The target was a GrpB family protein from Pseudomonadota.

Target sequence: MINQKEIMAHYIVDPQDSYFVHGTPPIETVEVVAYNLSWPKIYAKVALSIENELGSSVLKIDHIGSTAIPGIAAKPVIDIDLTVADPADEESYVSALENLGFQLIVREPRFHEHRLFHLAKPRVNLHVFGPDCPETIRHLLFRDWLRQSEEDCQIYANAKLEAVEGCNVDIEKYHENKKNVVHEIYRRIFQYLGYFDSENV

Starting minibinder: MTYQEAARIIYEFFDEILSEEEPSREEAERLLRRALRTAKSAEELLRKFEELGKEHPSKAEYFKRLKEKVLRKQYRDF

The two are predicted to dock like this:
Amino acid sequence: MINQKEIMAHYIVDPQDSYFVHGTPPIETVEVVAYNLSWPKIYAKVALSIENELGSSVLKIDHIGSTAIPGIAAKPVIDIDLTVADPADEESYVSALENLGFQLIVREPRFHEHRLFHLAKPRVNLHVFGPDCPETIRHLLFRDWLRQSEEDCQIYANAKLEAVEGCNVDIEKYHENKKNVVHEIYRRIFQYLGYFDSENV
Amino acid sequence: MTYQEAARIIYEFFDEILSEEEPSREEAERLLRRALRTAKSAEELLRKFEELGKEHPSKAEYFKRLKEKVLRKQYRDF
């Protein structure tokens, strides 16, 4: 049984965690573009290739992130959550993903044993987690909410555009605006789901 | 990642990162602000941080941490 408080917890960087596997990667010059109807089809093809290569090691695979939300502008990078039995058991899945052209870029053992792989063509960020992971549940809640809430979808899209605009950023204004938008969307999700109805929440 | 995105990430963590080098904070802040004003792309900005770390060895870890903060966000911004 997954703890609702773990699902509600926002990500906090652990400075002690090892992160980039092969040194620092280059900056990706990817611009936000209008929603592309091909994105679900690209996801489906990539997900099928992962399922064929890993077989029963795939416990769950989901399209997440902005490209999974019809109608909103996004960077054209397909984000995928892959659930395997034990992400720390890299021998059970890394070589298979490498056969498909994925490269392991990020290792976060202190954050749900997260692994991130990158595929260059099509551009994919593949996030590997274990079963019943609070973080993958958060990703799906966020996606599903924005698929049905035009108001929060627009709020989120506007926040992304503001994040790419301007010079001479006022640090205090930037912190206040950005964190409030994403966290307020999650607060509305959790309120809708009743996660705040228990005492001492 | 655009220059604006990288700059906002750096400004977001400005005080957190700087406070760890208290005796040289004013110089590190001045160098950082100059790099922000003169860079024309995120790639150039990160390259300037590498150069600053080499020119100012006592601040090399500080600029390395800034670069890592920017790059970490590249993979968590879905």
């Amino acid at each position: 049984m997954i703890n609702q408080k773990e699902i509600m917890a926002h990500y906090i960087v652990d400075p002690q965690d090892s992160y980039f596997v092969h040194g620092t990667p280059p900056i990706e010059t990817v611009e936000v573009v209008a929603y592309n109807l091909s994105w679900p089809k690209i996801y489906a093809k990539v997900a099928l290739s992962i399922e064929n290569e890993l077989g029963s090691s795939v416990l769950k695979i989901d399209h997440i992130g902005s490209t999974a939300i019809p109608g909103i502008a996004a960077k054209p990078v397909i984000d995928i959550d892959l659930t395997v039995a034990d992400p720390a058991d890299e021998e059970s899945y890394v070589s298979a993903l490498e056969n498909l052209g994925f490269q392991l870029i990020v290792r976060e053992p202190r954050f749900h044993e997260h692994r991130l792989f990158h595929l260059a063509k099509p551009r994919v960020n593949l996030h590997v987690f274990g079963p019943d992971c609070p973080e993958t549940i958060r990703h799906l809640l966020f996606r599903d909410w924005l698929r049905q809430s035009e108001e929060d979808c627009q709020i989120y899209a506007n926040a992304k555009l503001e994040a790419v605009e301007g010079c001479n950023v006022d640090i205090e204004k930037y912190h206040e605006n950005k964190k409030n938008v994403v966290h307020e969307i999650y607060r509305r999700i959790f309120q809708y789901l009743g996660y705040f109805d228990s005492e001492n929440v | 990642m655009t220059y604006q995105e990288a700059a906002r990430i750096i400004y977001e963590f400005f005080d957190e990162i700087l406070s760890e080098e208290e005796p040289s904070r004013e110089e590190a802040e001045r160098l950082l602000r100059r790099a922000l004003r003169t860079a024309k792309s995120a790639e150039e900005l990160l390259r300037k941080f590498e150069e600053l770390g080499k020119e100012h060895p006592s601040k090399a870890e500080y600029f390395k941490r800034l670069k890592e903060k920017v790059l970490r966000k590249q993979y968590r911004d879905f």

All structures and outcomes here were computed, by predicting each complex and assessing its interface, rather than measured.

The first variant combined Q4G, P23A and R76Y, and its predicted affinity was far higher than the starting design's. Binder Arg76 had formed salt bridges with target Glu108 and Glu135. The tyrosine instead lay against the target's Phe111, His114 and His127 and hydrogen-bonded to Glu135 and His139, suggesting that this ring-rich site suited an aromatic residue. Binder Gly4 lost most of the glutamine's contact, and position 23 stayed off the interface. No mutation could be credited alone, and all three were carried forward as the incumbent.

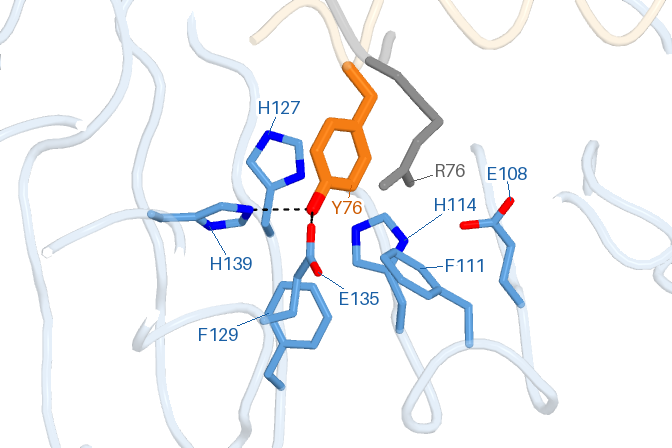
R76Y near target Glu108, Phe111, His114, His127, Glu135 and His139, with the old side chain gray, the new one orange and target residues blue. In every panel, a dashed line is a polar contact in that particular model; the description keeps to bonds found in a majority of the models.

E5Q, R65Q and R72K together left predicted affinity far lower than the incumbent's. Binder Glu5 and Arg72 had formed salt bridges with target Lys75 and Glu108, respectively, while binder Arg65 had hydrogen-bonded to the backbone of target Pro15. Disturbing these pairings may have mattered, but the new complex was too uncertain to interpret.

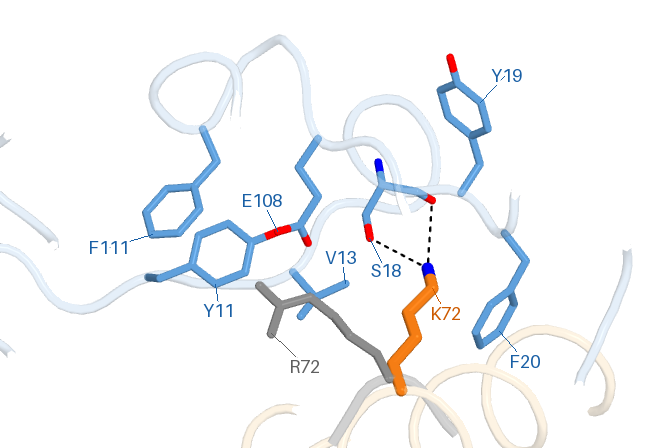
R72K near target Tyr11, Tyr19 and Glu108.

With K69I, predicted affinity was higher. The lysine had only grazed target Val13 and Tyr19, whereas isoleucine nestled against target Tyr11 and Val13. Binder Phe13 also gained contact with target Tyr11. A branched hydrocarbon probably suited this nonpolar patch better than a charged side chain, and the variant became the incumbent.

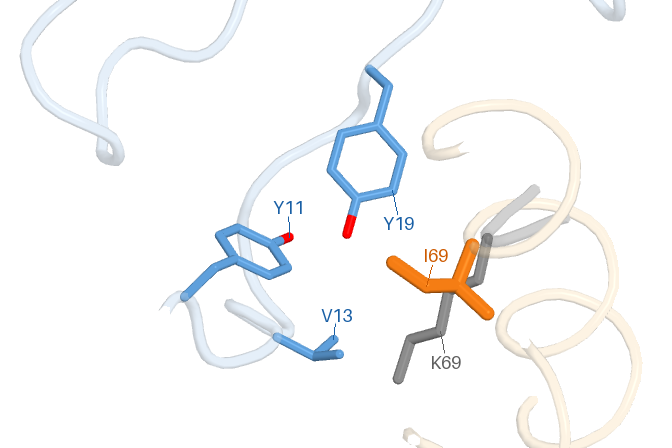
K69I beside target Tyr11, Val13 and Tyr19.

Next came G4K, F13N and I17V, which lowered predicted affinity. Binder Lys4 reached target Val169, but binder Asn13 and Val17 both lost hold of target Val13, and the former also left target Tyr11. Reduced hydrophobic coverage was a plausible cause, though the mutations were not separated.

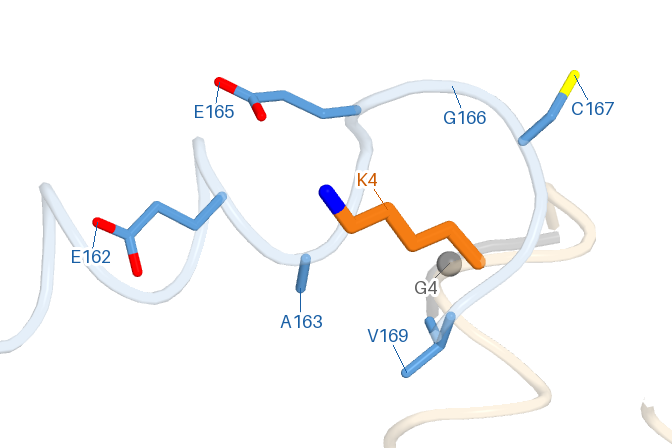
G4K near target Ala163, Gly166 and Val169.

Y11E alone made predicted affinity far lower. The binder's tyrosine had rested against target Ile171, Tyr174 and His175 and hydrogen-bonded to the Ile171 backbone. Glutamate made no lasting contact, presumably because it offered neither a broad ring nor a hydrogen-bond donor in its side chain.

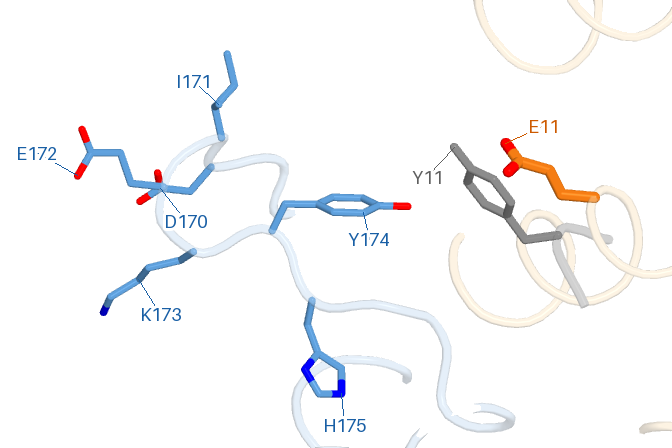
Y11E beside target Ile171, Tyr174 and His175.

Reversing a charge with E5R gave lower predicted affinity. Binder Glu5 had paired with target Lys75 and contacted target Ala163 and Val164. Arginine gave up those interactions and put a positive charge near the lysine, likely turning attraction into repulsion.

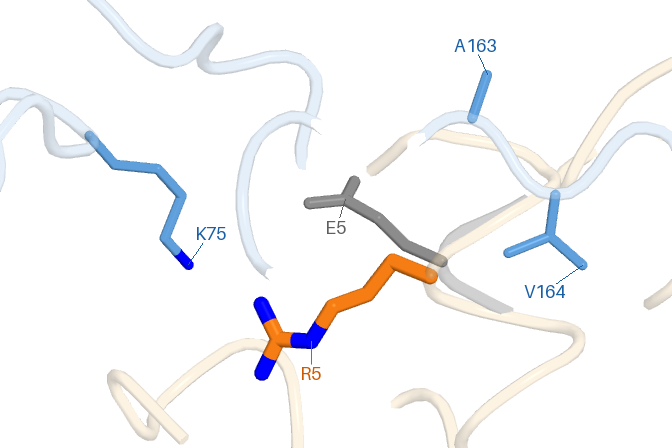
E5R near target Lys75, Ala163 and Val164.

I69L left predicted affinity about the same. Leucine retained contact with target Val13 but not Tyr11, so being hydrophobic seemed to matter more here than the exact branching. The incumbent kept isoleucine.

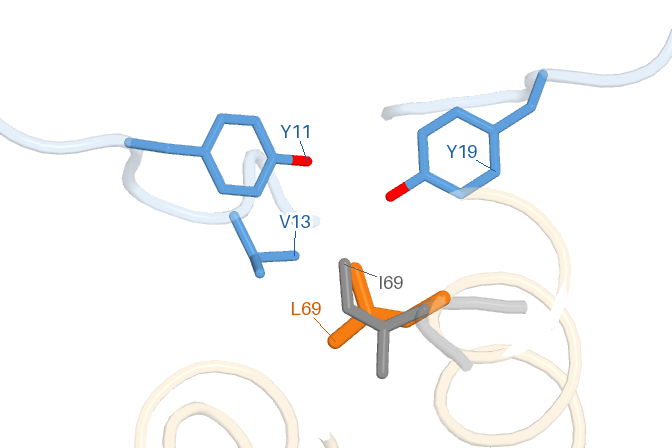
I69L beside target Tyr11, Val13 and Tyr19.

For G4K, I17V and E21Y together, predicted affinity was lower. Binder Lys4 gained contacts, including a hydrogen bond to the backbone of target Glu162, while position 21 stayed off the interface. However, binder Val17 lost target Val13, and binder Thr2 lost its hydrogen bond to target Val164. Both losses had also occurred in the earlier variant with G4K and I17V, casting suspicion on that pair without singling out either.

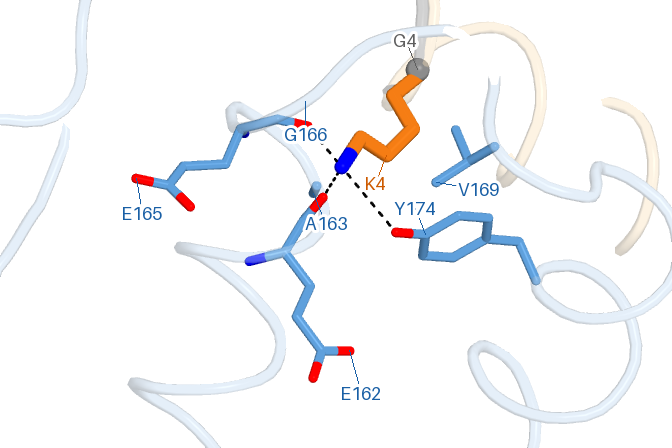
G4K near target Glu162, Ala163, Val169 and Tyr174.

R8L made no appreciable difference to predicted affinity and was not kept. Leucine preserved the arginine's contacts with target Ala163 and Tyr174, dropping only Glu162. This suggested that the arginine served mainly through its hydrocarbon stem.

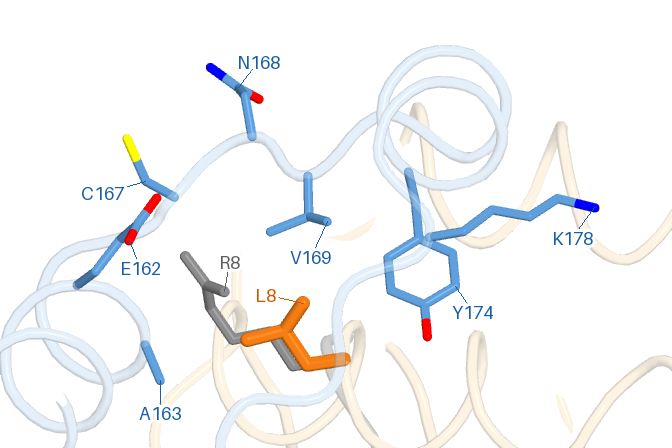
R8L beside target Glu162, Ala163 and Tyr174.

After L71G, predicted affinity was far lower. Binder Leu71 had fitted against target Phe20, Pro25 and Ile27, whereas glycine merely brushed Phe20. Removing the side chain probably left a hydrophobic gap, and glycine may also have loosened the binder's fourth helix.

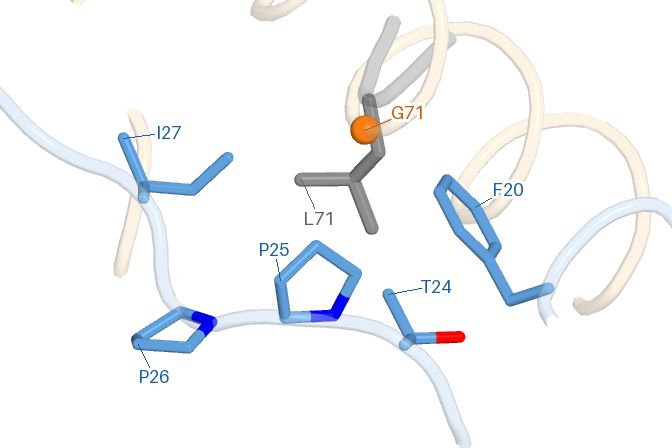
L71G beside target Phe20, Pro25 and Ile27.

At the binder's C-terminus, F78Y left predicted affinity essentially unchanged. Phenylalanine had contacted target Ile64, Gly65, Asp79, His127 and His139, while tyrosine lay against target Phe142 and Val182. The new resting place may have compensated for the old one, and the incumbent retained phenylalanine.

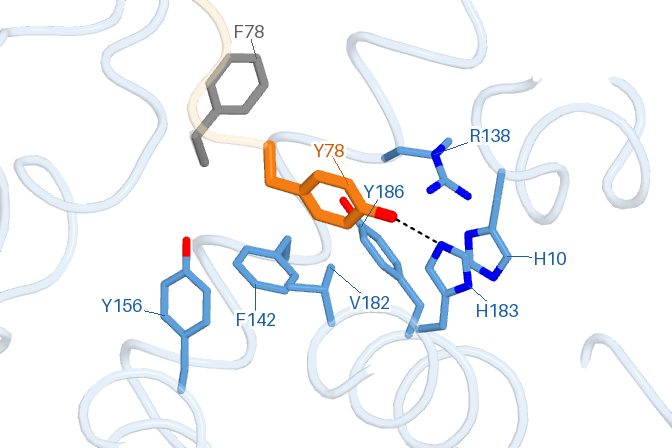
F78Y near target Phe142 and Val182.

The E16W variant had lower predicted affinity. Binder Glu16 had touched target Ile12 and Val13 and hydrogen-bonded to the Val13 backbone. Tryptophan lay along target Ile12, Asp14 and Pro15 without that bond, and binder Ile17 also lost target Val13. Extra bulk apparently could not replace the original fit.

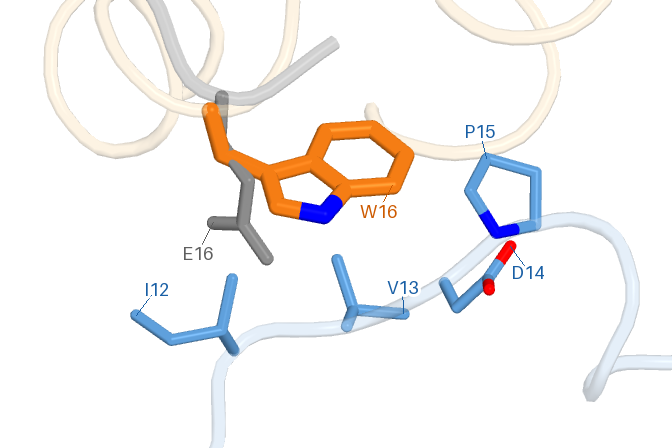
E16W beside target Ile12, Val13, Asp14 and Pro15.

With E43V, in the binder's third helix, predicted affinity held roughly level. Both side chains contacted target Ile27, suggesting that this contact did not depend on charge. The mutation was not carried forward.

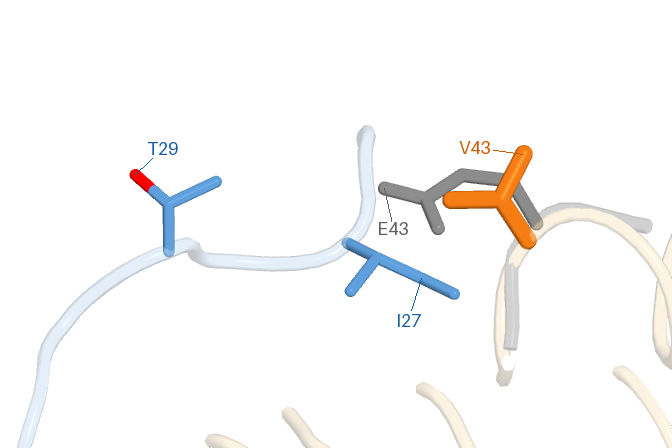
E43V near target Ile27 and Thr29.

D77E produced no clear change in predicted affinity. Binder Asp77 had only skimmed target Ser66, Asp79 and Tyr156, and glutamate only skimmed Tyr156. Such a loosely engaged position plausibly had room for either acid, and aspartate stayed.

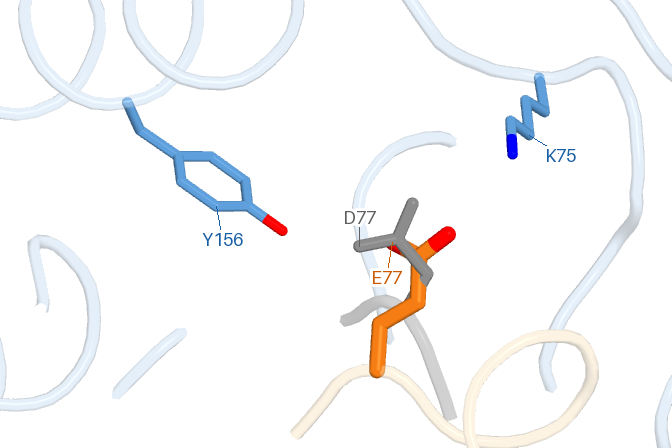
D77E near target Lys75 and Tyr156.

Combining E5D, L46F and R72E gave far lower predicted affinity. Binder Asp5 kept the salt bridge to target Lys75 but lost target Ala163 and Val164, while binder Phe46 contacted target Ile27 as leucine had. Binder Glu72 replaced a salt bridge to target Glu108 with a like-charge encounter. That repulsion was a likely contributor, although it was not tested alone.

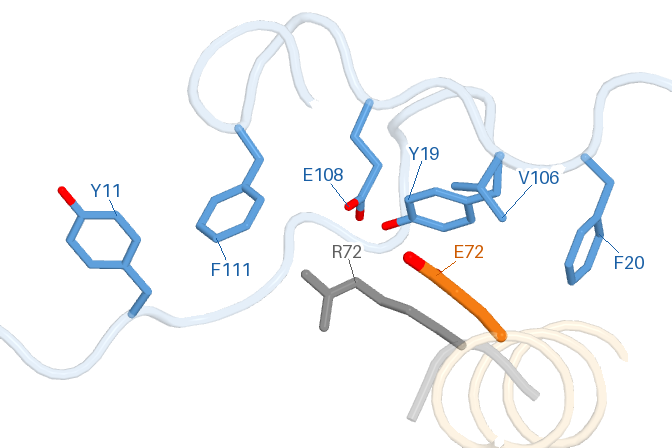
R72E near target Tyr19, Phe20, Val106 and Glu108.

E5I, F13M and I17W, all in the binder's first helix, sent predicted affinity far lower. Binder Ile5 touched target Val30 and Ala163 but could not pair with Lys75. Binder Met13 kept target Val13 but lost Tyr11, and binder Trp17 met target Pro15 instead of Val13. The missing salt bridge and the altered packing could both have contributed.

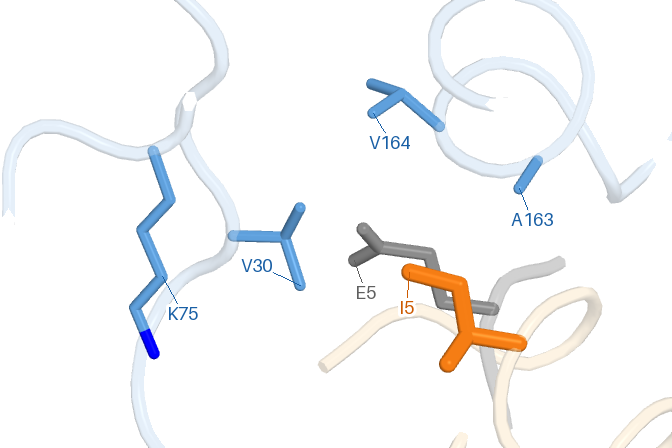
E5I near target Val30, Lys75 and Ala163.

A variant carrying Y3H, D15E and E16S had far lower predicted affinity. Binder His3 lost the tyrosine's contact with target Val169, and position 15 remained unengaged. Binder Ser16 gave up target Ile12 and Val13, including the backbone hydrogen bond, and scarcely reached target Pro15. This echoed E16W, though the other mutations may have shared the cost.

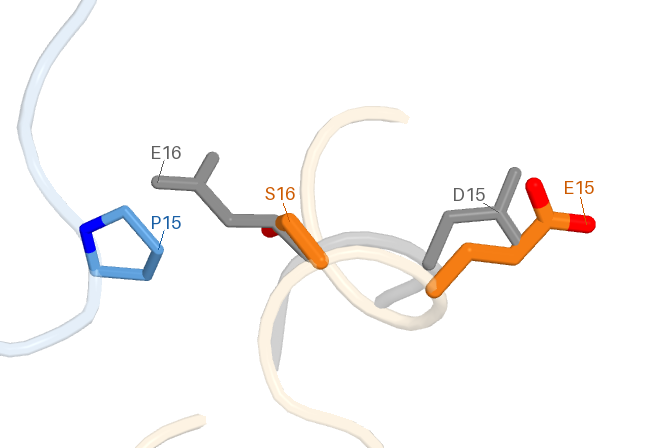
E16S and D15E near target Pro15, with the old binder laid onto the new pose.

The best design overall carried Q4G, P23A, K69I and R76Y. Its interface was confidently modelled, and its predicted affinity was far higher than the starting design's.

Final sequence: MTYGEAARIIYEFFDEILSEEEASREEAERLLRRALRTAKSAEELLRKFEELGKEHPSKAEYFKRLKEIVLRKQYYDF

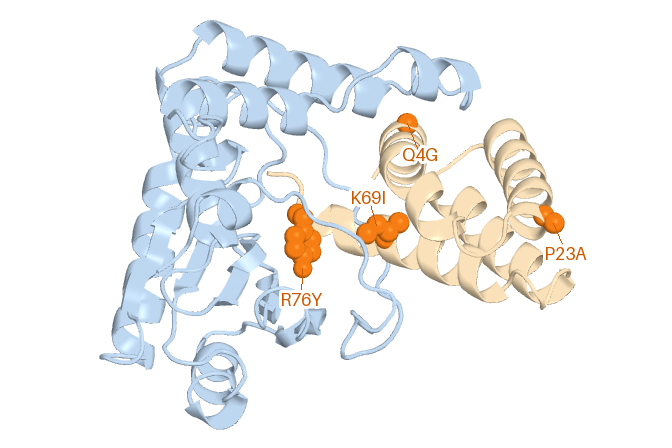
The whole final complex, with the target pale blue, the binder pale orange and side chains that differ from the start as orange spheres.

Overall, the predictions favored a binder that covered the target's nonpolar patches. The clearest cases were the binder's aromatic Tyr11 against target Ile171, Tyr174 and His175, its Leu71 against target Phe20, Pro25 and Ile27, and isoleucine or leucine at binder position 69 against target Val13. Evidence from combined mutations also pointed to binder Tyr76 near target His114 and His127, and to binder Phe13 and Ile17 over target Val13.

Among polar residues, the predictions favored binder Glu5 opposite target Lys75, binder Glu16 at the backbone of target Val13 and, less directly, binder Arg72 opposite target Glu108. Binder positions 8, 43, 77 and 78 tolerated the substitutions tried. The changes to avoid, by these predictions, were stripping the large side chains from binder positions 11 and 71, placing like charges beside target Lys75 or Glu108, and trading a well-placed hydrogen bond for bulk.